# Designing a minibinder against a VOC family protein

The target is a VOC family protein from Sphingomonadales, possibly a single domain of it.

Target sequence: MVKTPDQIAYFVPDIREAAAQHAATFGSGPFYVAEHIRFSSCLYRGQPSDWDHSSSFGQWGDVMIEFMQQNKPGPSSLHDVFPEGSNRYGVHHMAYIIDDAPSHAAELAGKGIETILHGVLTNGIEVIHVDTRARYGHLIELCTRSKALSEVYDFIREQSVGWGGSDPVRTIEL

Starting minibinder: DDADDVDLDDPGDISVFLMKLQAKAQENADSSSKIKKKLKKLARKLLKRLKRDGAGNPHAPRYEEQLERILKVLSQ

Structure prediction before any mutation:
């Protein structure tokens, strides 16, 4: 896979505050908050998980920015990078839209890069987190290319075109 | 952007439709009534699918979840 990331994602204390600050500082956005992102299937280290997180999404030049916060205590791919209770924040993952994310994750597992999370959102979007922390300090998210995923990315980018900075933090349902 | 064009068997299609309508409502309050009509039409189509296919429908949990999402957007 030879390409730049499609998304950079951060763990932050407050996804709305982070979005507003990033928009004010760098002119990114507008940002869209999705509360309690829902999975039809969520496996954390091969076991069913009720991982409950919220995110905000906004365009920053050619890349999408995601800010993330976890809503329930407990193990997750987020807490694998930022231990619960540590007050550490930063880059959680870089995301890549590819064909057949499960096959690529299996190939990476054969190279010693294990899968942390395999999720399918209720809208059909498939995401896989693979563990690259030892070398890079963050995870890689593999996203299976789909119409729904492309429409979300296109929507976020299109909202940034000609946007003058008003109402920088908004809401969506995913 | 008509509920008749939404593939009810594609949860991604429903999600994108909802996302775009919610965004339009946030940008322009004048369109709220038109958007509410479109959301109610989609809800009616999903309820019809649930009633038609009954409890054995493998899609029933998904339709119920999408109805919950529509109601959440309508309440905003």
């Amino acid at each position: 896979m030879v390409k730049t990331p499609d998304q950079i994602a951060y763990f932050v204390p407050d996804i709305r505050e982070a979005a507003a600050q990033h928009a004010a500082t760098f002119g990114s956005g507008p940002f869209y908050v999705a509360e309690h992102i829902r999975f039809s299937s969520c496996l954390y280290r091969g076991q069913p998980s009720d991982w409950d997180h919220s995110s905000s999404f906004g365009q920053w030049g050619d890349v999408m920015i995601e800010f993330m916060q976890q809503n329930k205590p407990g193990p997750s791919s987020l807490h694998d990078v930022f231990p619960e209770g540590s007050n550490r924040y930063g880059v959680h993952h870089m995301a890549y839209i590819i064909d057949d994310a499960p096959s690529h994750a299996a190939e990476l597992a054969g190279k010693g890069i294990e899968t942390i999370l395999h999720g399918v959102l209720t809208n059909g979007i498939e995401v896989i987190h693979v563990d690259t922390r030892a070398r890079y300090g963050h995870l890689i998210e593999l996203c299976t290319r789909s119409k729904a995923l492309s429409e979300v990315y296109d929507f976020i980018r299109e909202q940034s075109v000609g946007w003058g900075g008003s109402d920088p933090v908004r809401t969506i349902e995913l | 952007d008509d509920a008749d064009d939404v593939d009810l068997d594609d949860p991604g299609d429903i999600s994108v439709f909802l996302m775009k309508l919610q965004a339009k409502a946030q940008e322009n309050a004048d369109s709220s009534s038109k958007i509410k009509k479109k959301l109610k039409k989609l809800a009616r189509k999903l309820l019809k699918r649930l009633k038609r296919d009954g409890a054995g429908n493998p899609h029933a949990p998904r339709y119920e979840e999408q109805l919950e999402r529509i109601l959440k957007v309508l309440s905003q």

All structures and binding outcomes here are computed predictions, with no measured affinities behind them.

## Helix 3 and target Arg38

Design 1 made two edits in helix 3 of the binder, R62M and E64M. Neither Arg62 nor Glu64 had a lasting contact with the target. The modelled interface improved greatly, and this design became the baseline.

Met62 lay against target Arg38, while Met64 stayed out of contact. A neutral, flexible methionine can rest along an arginine side chain without the repulsion a second arginine would bring, so position 62 was the likelier contributor, though the edits were not tested separately. Nearby, binder His59 met target Thr122, and binder Gln22 shifted from target Ile172 to hydrogen-bond with the Glu173 side chain. Binder Glu65 gave up its salt bridge to Arg38, and binder Gln26 its bond to the backbone of target Thr171.

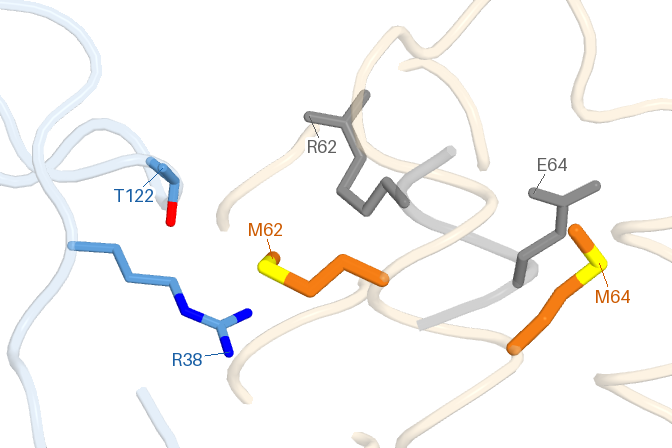
R62M and E64M near target Arg38 and Thr122, with the old binder laid onto the new pose, old side chains in gray, new ones in orange and target residues in blue. The close-ups each come from a single predicted structure, whose polar contacts are dashed; the text goes by what most predictions agree on, which may be fewer bonds.

## Polar contacts with target Thr171, Glu173 and Asn123

Design 2 combined Q26H in helix 1 with R69K in helix 3. In the baseline, binder Gln26 hydrogen-bonded to target Thr171, and binder Arg69 formed a salt bridge with target Glu173. The pair was predicted to impair binding.

His26 only grazed Thr171, and Lys69 found no stable partner. Binder Gln22 also lost its side-chain bond to Glu173. New contacts, including a hydrogen bond from binder Gln66 to Glu173, apparently did not compensate. Either edit could have been responsible, and neither was kept.

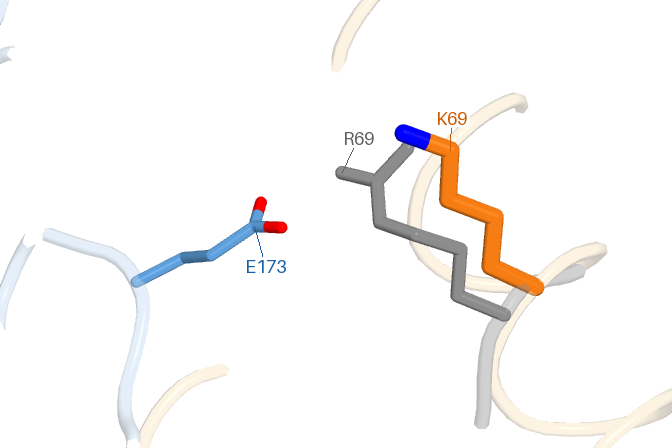
The R69K edit beside target Glu173.

Design 3 changed the start of helix 1 with P11A and G12N. Binder Pro11 rested against target Asn123, and Gly12 made a backbone-to-backbone hydrogen bond with that same residue. The predicted effect was strongly negative.

Ala11 still touched Asn123, but Asn12 instead contacted target Ala148 and bonded to its backbone. Binder Ser15 lost its own hydrogen bond to Asn123. Glycine lets two backbones approach closely, and adding a side chain may have displaced this end of the helix, although a cost from P11A could not be excluded.

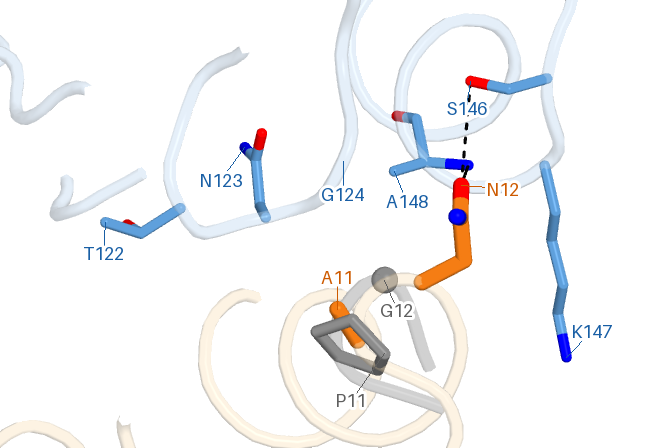
G12N and P11A near target residues Thr122 to Gly124 and Ser146 to Ala148.

Design 4 carried the single edit R69A, at the binder arginine paired with target Glu173. It came out far behind the baseline in the prediction.

Alanine had neither the reach nor the charge to engage Glu173. Binder Gln22 again lost its hydrogen bond to that side chain and settled against target Ile172. This suggested that Arg69 both supplied a salt bridge and held Glu173 where Gln22 could reach it.

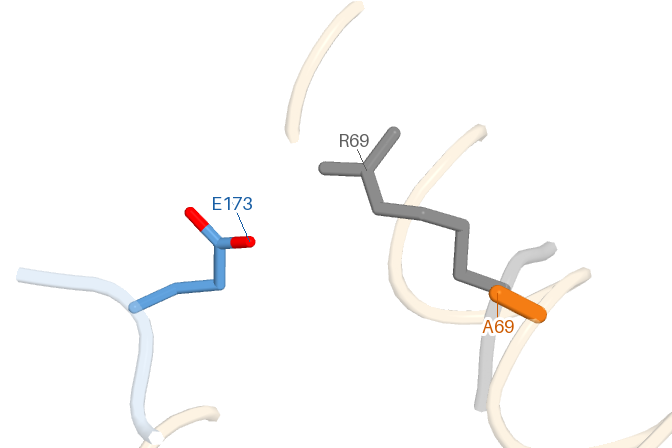
The R69A edit beside target Glu173.

Design 5 brought together M62G and R69H, replacing the binder's contact residues for target Arg38 and Glu173, respectively. The modelled interface deteriorated sharply.

Neither new residue held on to the target. Binder Gln22 lost its side-chain bond and packing with Glu173, and binder Ser15 its bond to target Asn123. Histidine is shorter than arginine and usually uncharged, while glycine offers no side chain and tends to destabilize helices. Since R69A alone had been so costly, this result could not establish how much Met62 mattered.

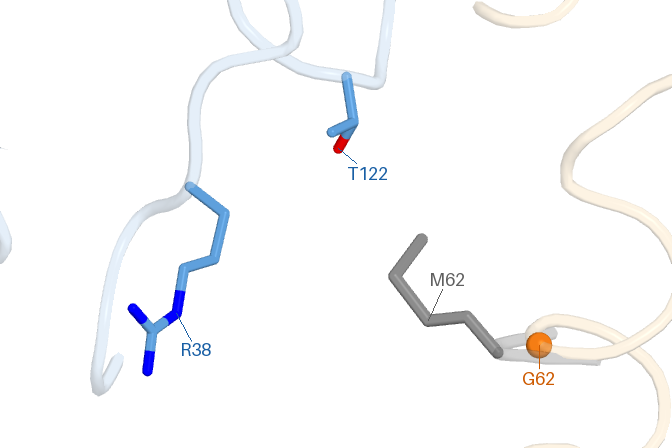
The M62G edit near target Arg38 and Thr122.

## The loop before helix 1 and the Thr122–Asn123 patch

Design 6 reversed a charge with D9K. Binder Asp9 sat in the loop before helix 1, without a regular target partner. Predicted binding was essentially unchanged. Lys9 made no lasting contact either, and the baseline kept its aspartate.

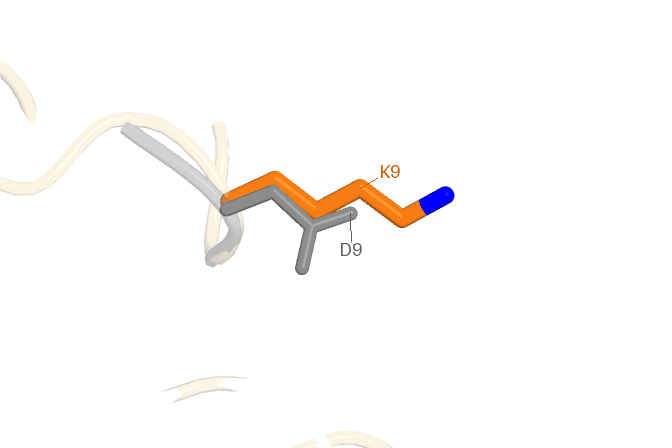
The D9K edit, with no target residue close enough to be drawn.

Design 7 paired P11N in helix 1 with H59Y in helix 3. Binder Pro11 lay against target Asn123, and binder His59 against the neighbouring Thr122. These edits were predicted to improve binding, and both entered the baseline.

Asn11 and Tyr59 kept the same partners as their predecessors, so the contacts did not explain the gain. The larger tyrosine ring may have covered Thr122 better, or asparagine may have suited the polar surroundings of Asn123. The credit belonged to the pair.

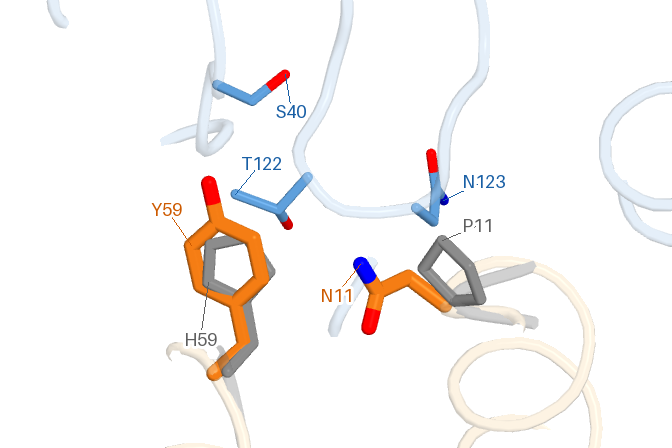
P11N and H59Y with target Ser40, Thr122 and Asn123.

Design 8 introduced S15A and Y59M. Binder Ser15 both touched and hydrogen-bonded to target Asn123, while binder Tyr59 leaned on target Thr122. This design fell behind in the prediction.

Ala15 and Met59 stayed in contact with those partners, but alanine had no hydroxyl for the hydrogen bond, and binder Asn11 came away from Asn123. A looser hold on Asn123 was a plausible cause, though losing the aromatic ring at position 59 may also have counted.

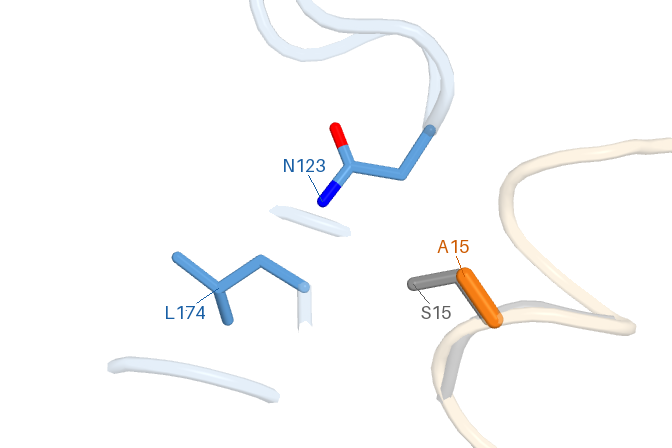
The S15A edit near target Asn123 and Leu174.

## Target Glu173 and the binder's periphery

Design 9 made one edit in helix 3, Q66T. Binder Gln66 lay alongside target Glu173. The predicted effect was large and negative.

The variant could not be placed on the target with confidence, so its contacts could not be interpreted. Threonine is shorter than glutamine and branches next to the backbone, which suits helices less well, but that remained only a possible explanation.

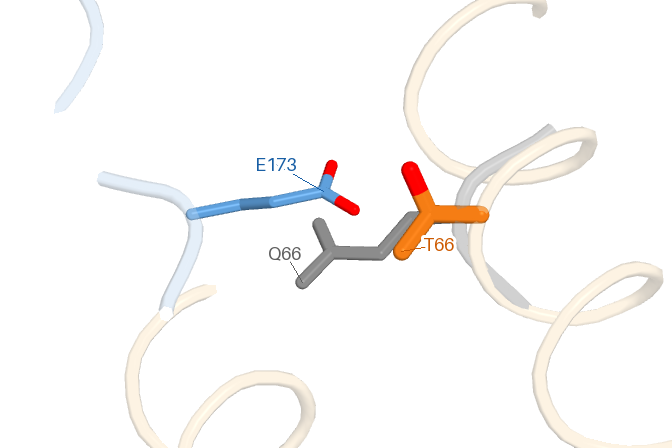
Q66T beside target Glu173, with the variant laid onto the earlier design's pose.

Design 10 applied D9K to the baseline that now held Asn11 and Tyr59. Binder Asp9 was still free of lasting target contacts. The design came out ahead in the prediction, and Lys9 was carried forward.

The lysine again had no steady partner, leaving the gain unexplained by contacts. Because the same edit had been neutral in design 6, its benefit may have depended on the intervening edits, or may partly have reflected variation between predictions.

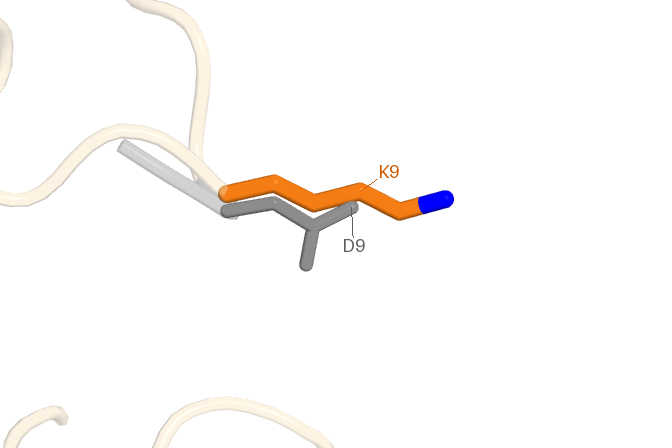
D9K in the binder loop, where no target residue lies near enough to be shown.

Design 11 combined P61D and R69K in helix 3. Binder Pro61 did not engage the target, whereas Arg69 made the salt bridge to target Glu173. The modelled interface deteriorated.

Asp61 remained out of contact, and Lys69 only brushed Glu173. Binder Gln22 once more traded its side-chain bond with Glu173 for contact with target Ile172. The recurring pattern pointed toward R69K, without revealing what P61D did on its own.

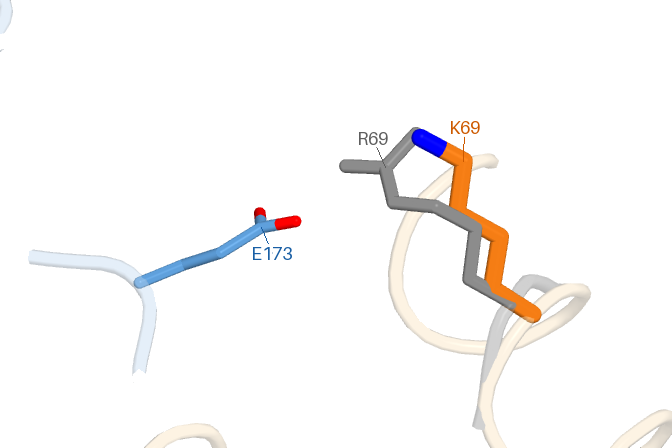
The R69K edit and target Glu173.

## The faces of helices 1 and 3

Design 12 placed M19F and Q26R in helix 1. Binder Met19 nestled against a hydrophobic patch of target Val152, Phe155 and Ile172, and binder Gln26 bonded to target Thr171. Together, the edits were predicted to impair binding.

Phe19 kept the patch and also reached target Glu151 and Leu174. Arg26 left Thr171 for a salt bridge with target Asp167, which put it against the like-charged target Arg170. Meanwhile, binder Asn11 lost touch with target Asn123, and binder Gln22 lost its side-chain bond to target Glu173. The rigid ring may have shifted the helix, or charge repulsion may have offset the new salt bridge. Reaching more target residues did not make a better predicted interface.

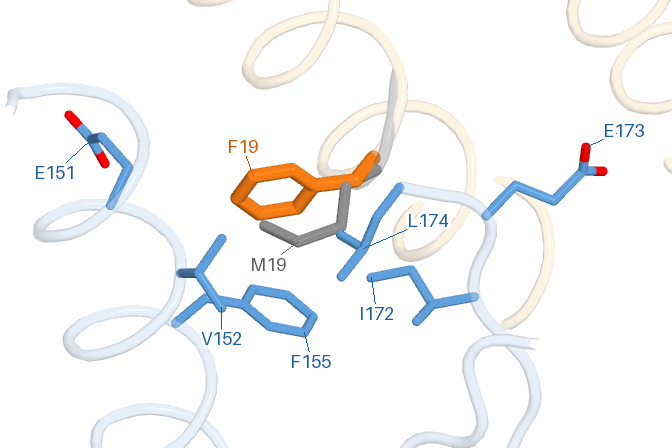
M19F among target Glu151, Val152, Phe155, Ile172, Glu173 and Leu174.

Design 13 joined G56D, in a binder loop away from any lasting target contact, with Q66T, at the glutamine resting on target Glu173. The predicted effect was negative.

Asp56 gained no partner, while Thr66 touched Glu173 and hydrogen-bonded to it. Threonine could therefore reach the glutamate, yet both designs containing it had trailed their baselines. Poorer helix geometry would fit both results. The milder loss here could not be credited to G56D, since the baseline had also acquired Lys9.

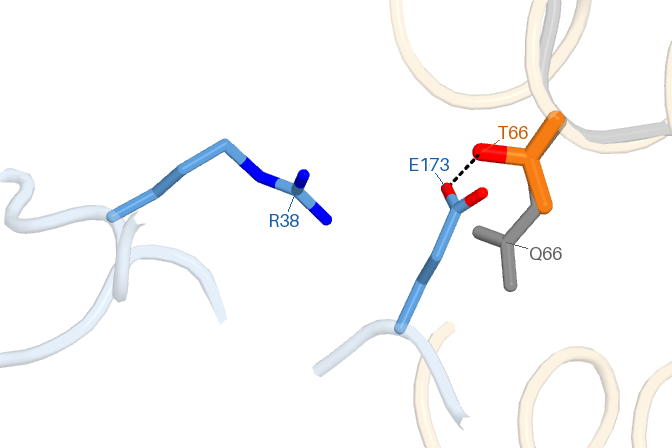
The Q66T edit near target Arg38 and Glu173.

Design 14 made the edits S15R and Q26M. Binder Ser15 and Gln26 hydrogen-bonded to target Asn123 and Thr171, respectively, at separate points along helix 1. The pair was predicted to impair binding severely.

No reliable bound arrangement emerged. Arginine may have been too bulky for the space serine occupied, and methionine lacks glutamine's hydrogen-bonding amide, but the two effects could not be separated.

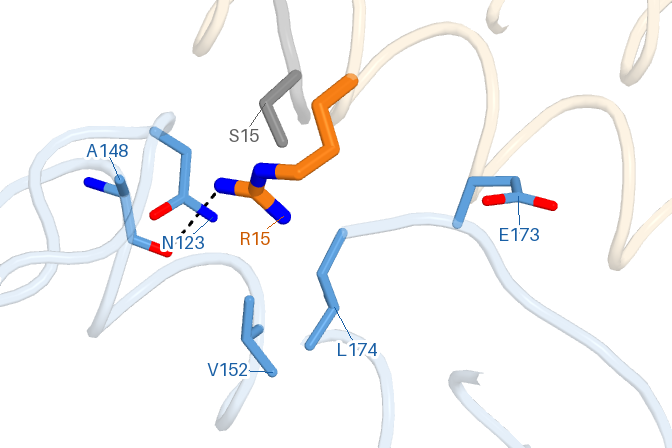
S15R with target Asn123, Ala148, Val152, Glu173 and Leu174.

Design 15 combined Q66E and R69K, changing both the binder glutamine lying against target Glu173 and the arginine bridging to it. In the prediction, it landed far behind the baseline.

Glu66 stayed against Glu173, setting two negative charges side by side. Lys69 made no lasting contact, and binder Gln22 lost its bond to the Glu173 side chain. Repulsion probably compounded the loss of the salt bridge.

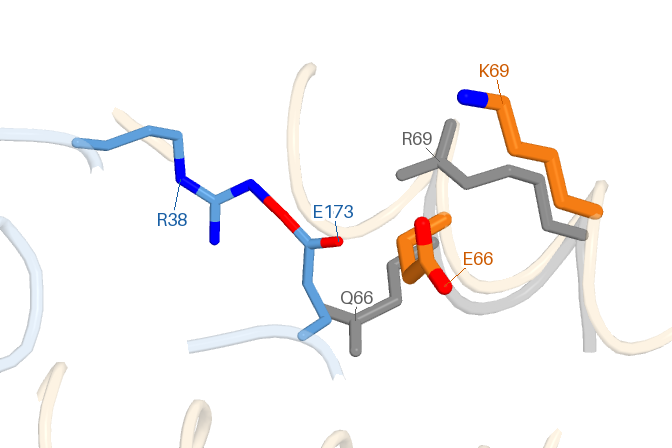
Q66E and R69K near target Arg38 and Glu173.

Design 16 carried R69K alone, again at the binder's salt bridge to target Glu173. The predicted effect was negative, and the baseline stood.

Lys69 made only marginal contact with Glu173. Binder Gln22 lost its side-chain bond and packing there and moved against target Ile172, and a new bond from binder Gln66 to Glu173 did not appear to make up for it. Positive charge alone was thus insufficient in the model. Arginine's longer reach and flat guanidinium group, which can donate paired hydrogen bonds to a carboxylate, would explain why lysine, histidine and alanine all failed to replace it.

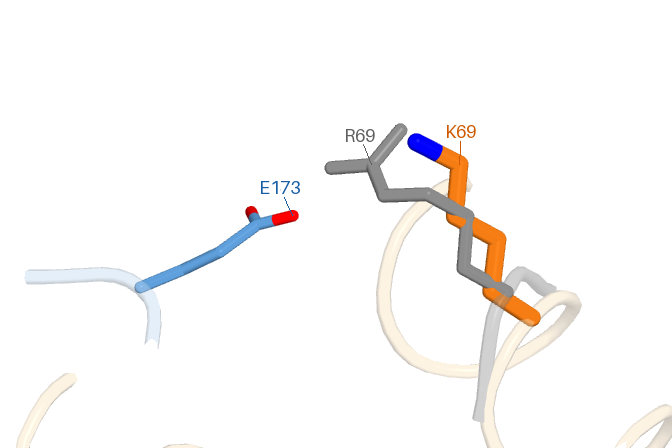
The single edit R69K beside target Glu173.

## The interface as a whole

The best design overall was design 10, carrying D9K, P11N, H59Y, R62M and E64M. It came out far ahead of the starting binder in the prediction, with a confidently modelled interface.

Final sequence: DDADDVDLKDNGDISVFLMKLQAKAQENADSSSKIKKKLKKLARKLLKRLKRDGAGNPYAPMYMEQLERILKVLSQ

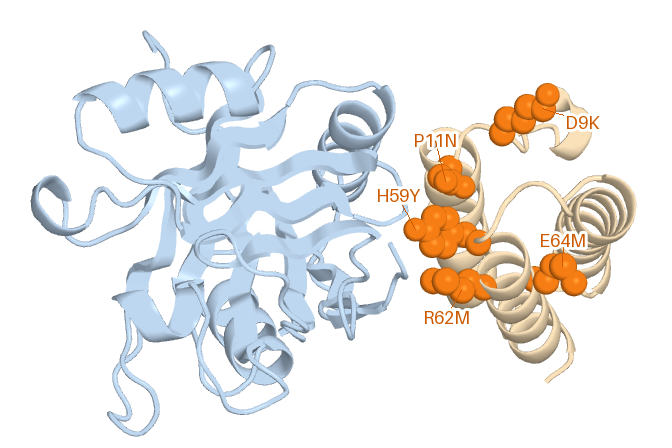
The whole final complex, with the target in pale blue, the binder in pale orange and the side chains that differ from the start as orange spheres.

The predictions favored a polar network around target Glu173, built from binder Arg69, Gln66 and Gln22. Arginine at 69 and glutamine at 66 had the clearest support, since single edits at each impaired predicted binding. At target Asn123, they favored small residues that preserved hydrogen bonds, Gly12 through its backbone and Ser15 through its hydroxyl, with Asn11 alongside.

Along helix 1, the preferred design set flexible, hydrophobic Met19 against target Val152, Phe155 and Ile172, and neutral, polar Gln26 against Thr171. Binder Val16 met target Ala148 and Glu151, Ala23 met Phe155, and Lys20 and Glu27 formed salt bridges with Glu151 and Arg170, although these four binder positions were never varied. On helix 3, the predictions favored aromatic Tyr59 at target Thr122 and uncharged Met62 at Arg38. Lys9 and Met64 were retained without a direct role in the contacts.

The predictions argued against shorter side chains at binder position 69, threonine or negative charge at 66, added bulk at 12, 15 or 19, and giving up the hydrogen bonds at 15 and 26. Apart from lysine or alanine at 69 and threonine at 66, those cautions rested on paired edits and were less certain.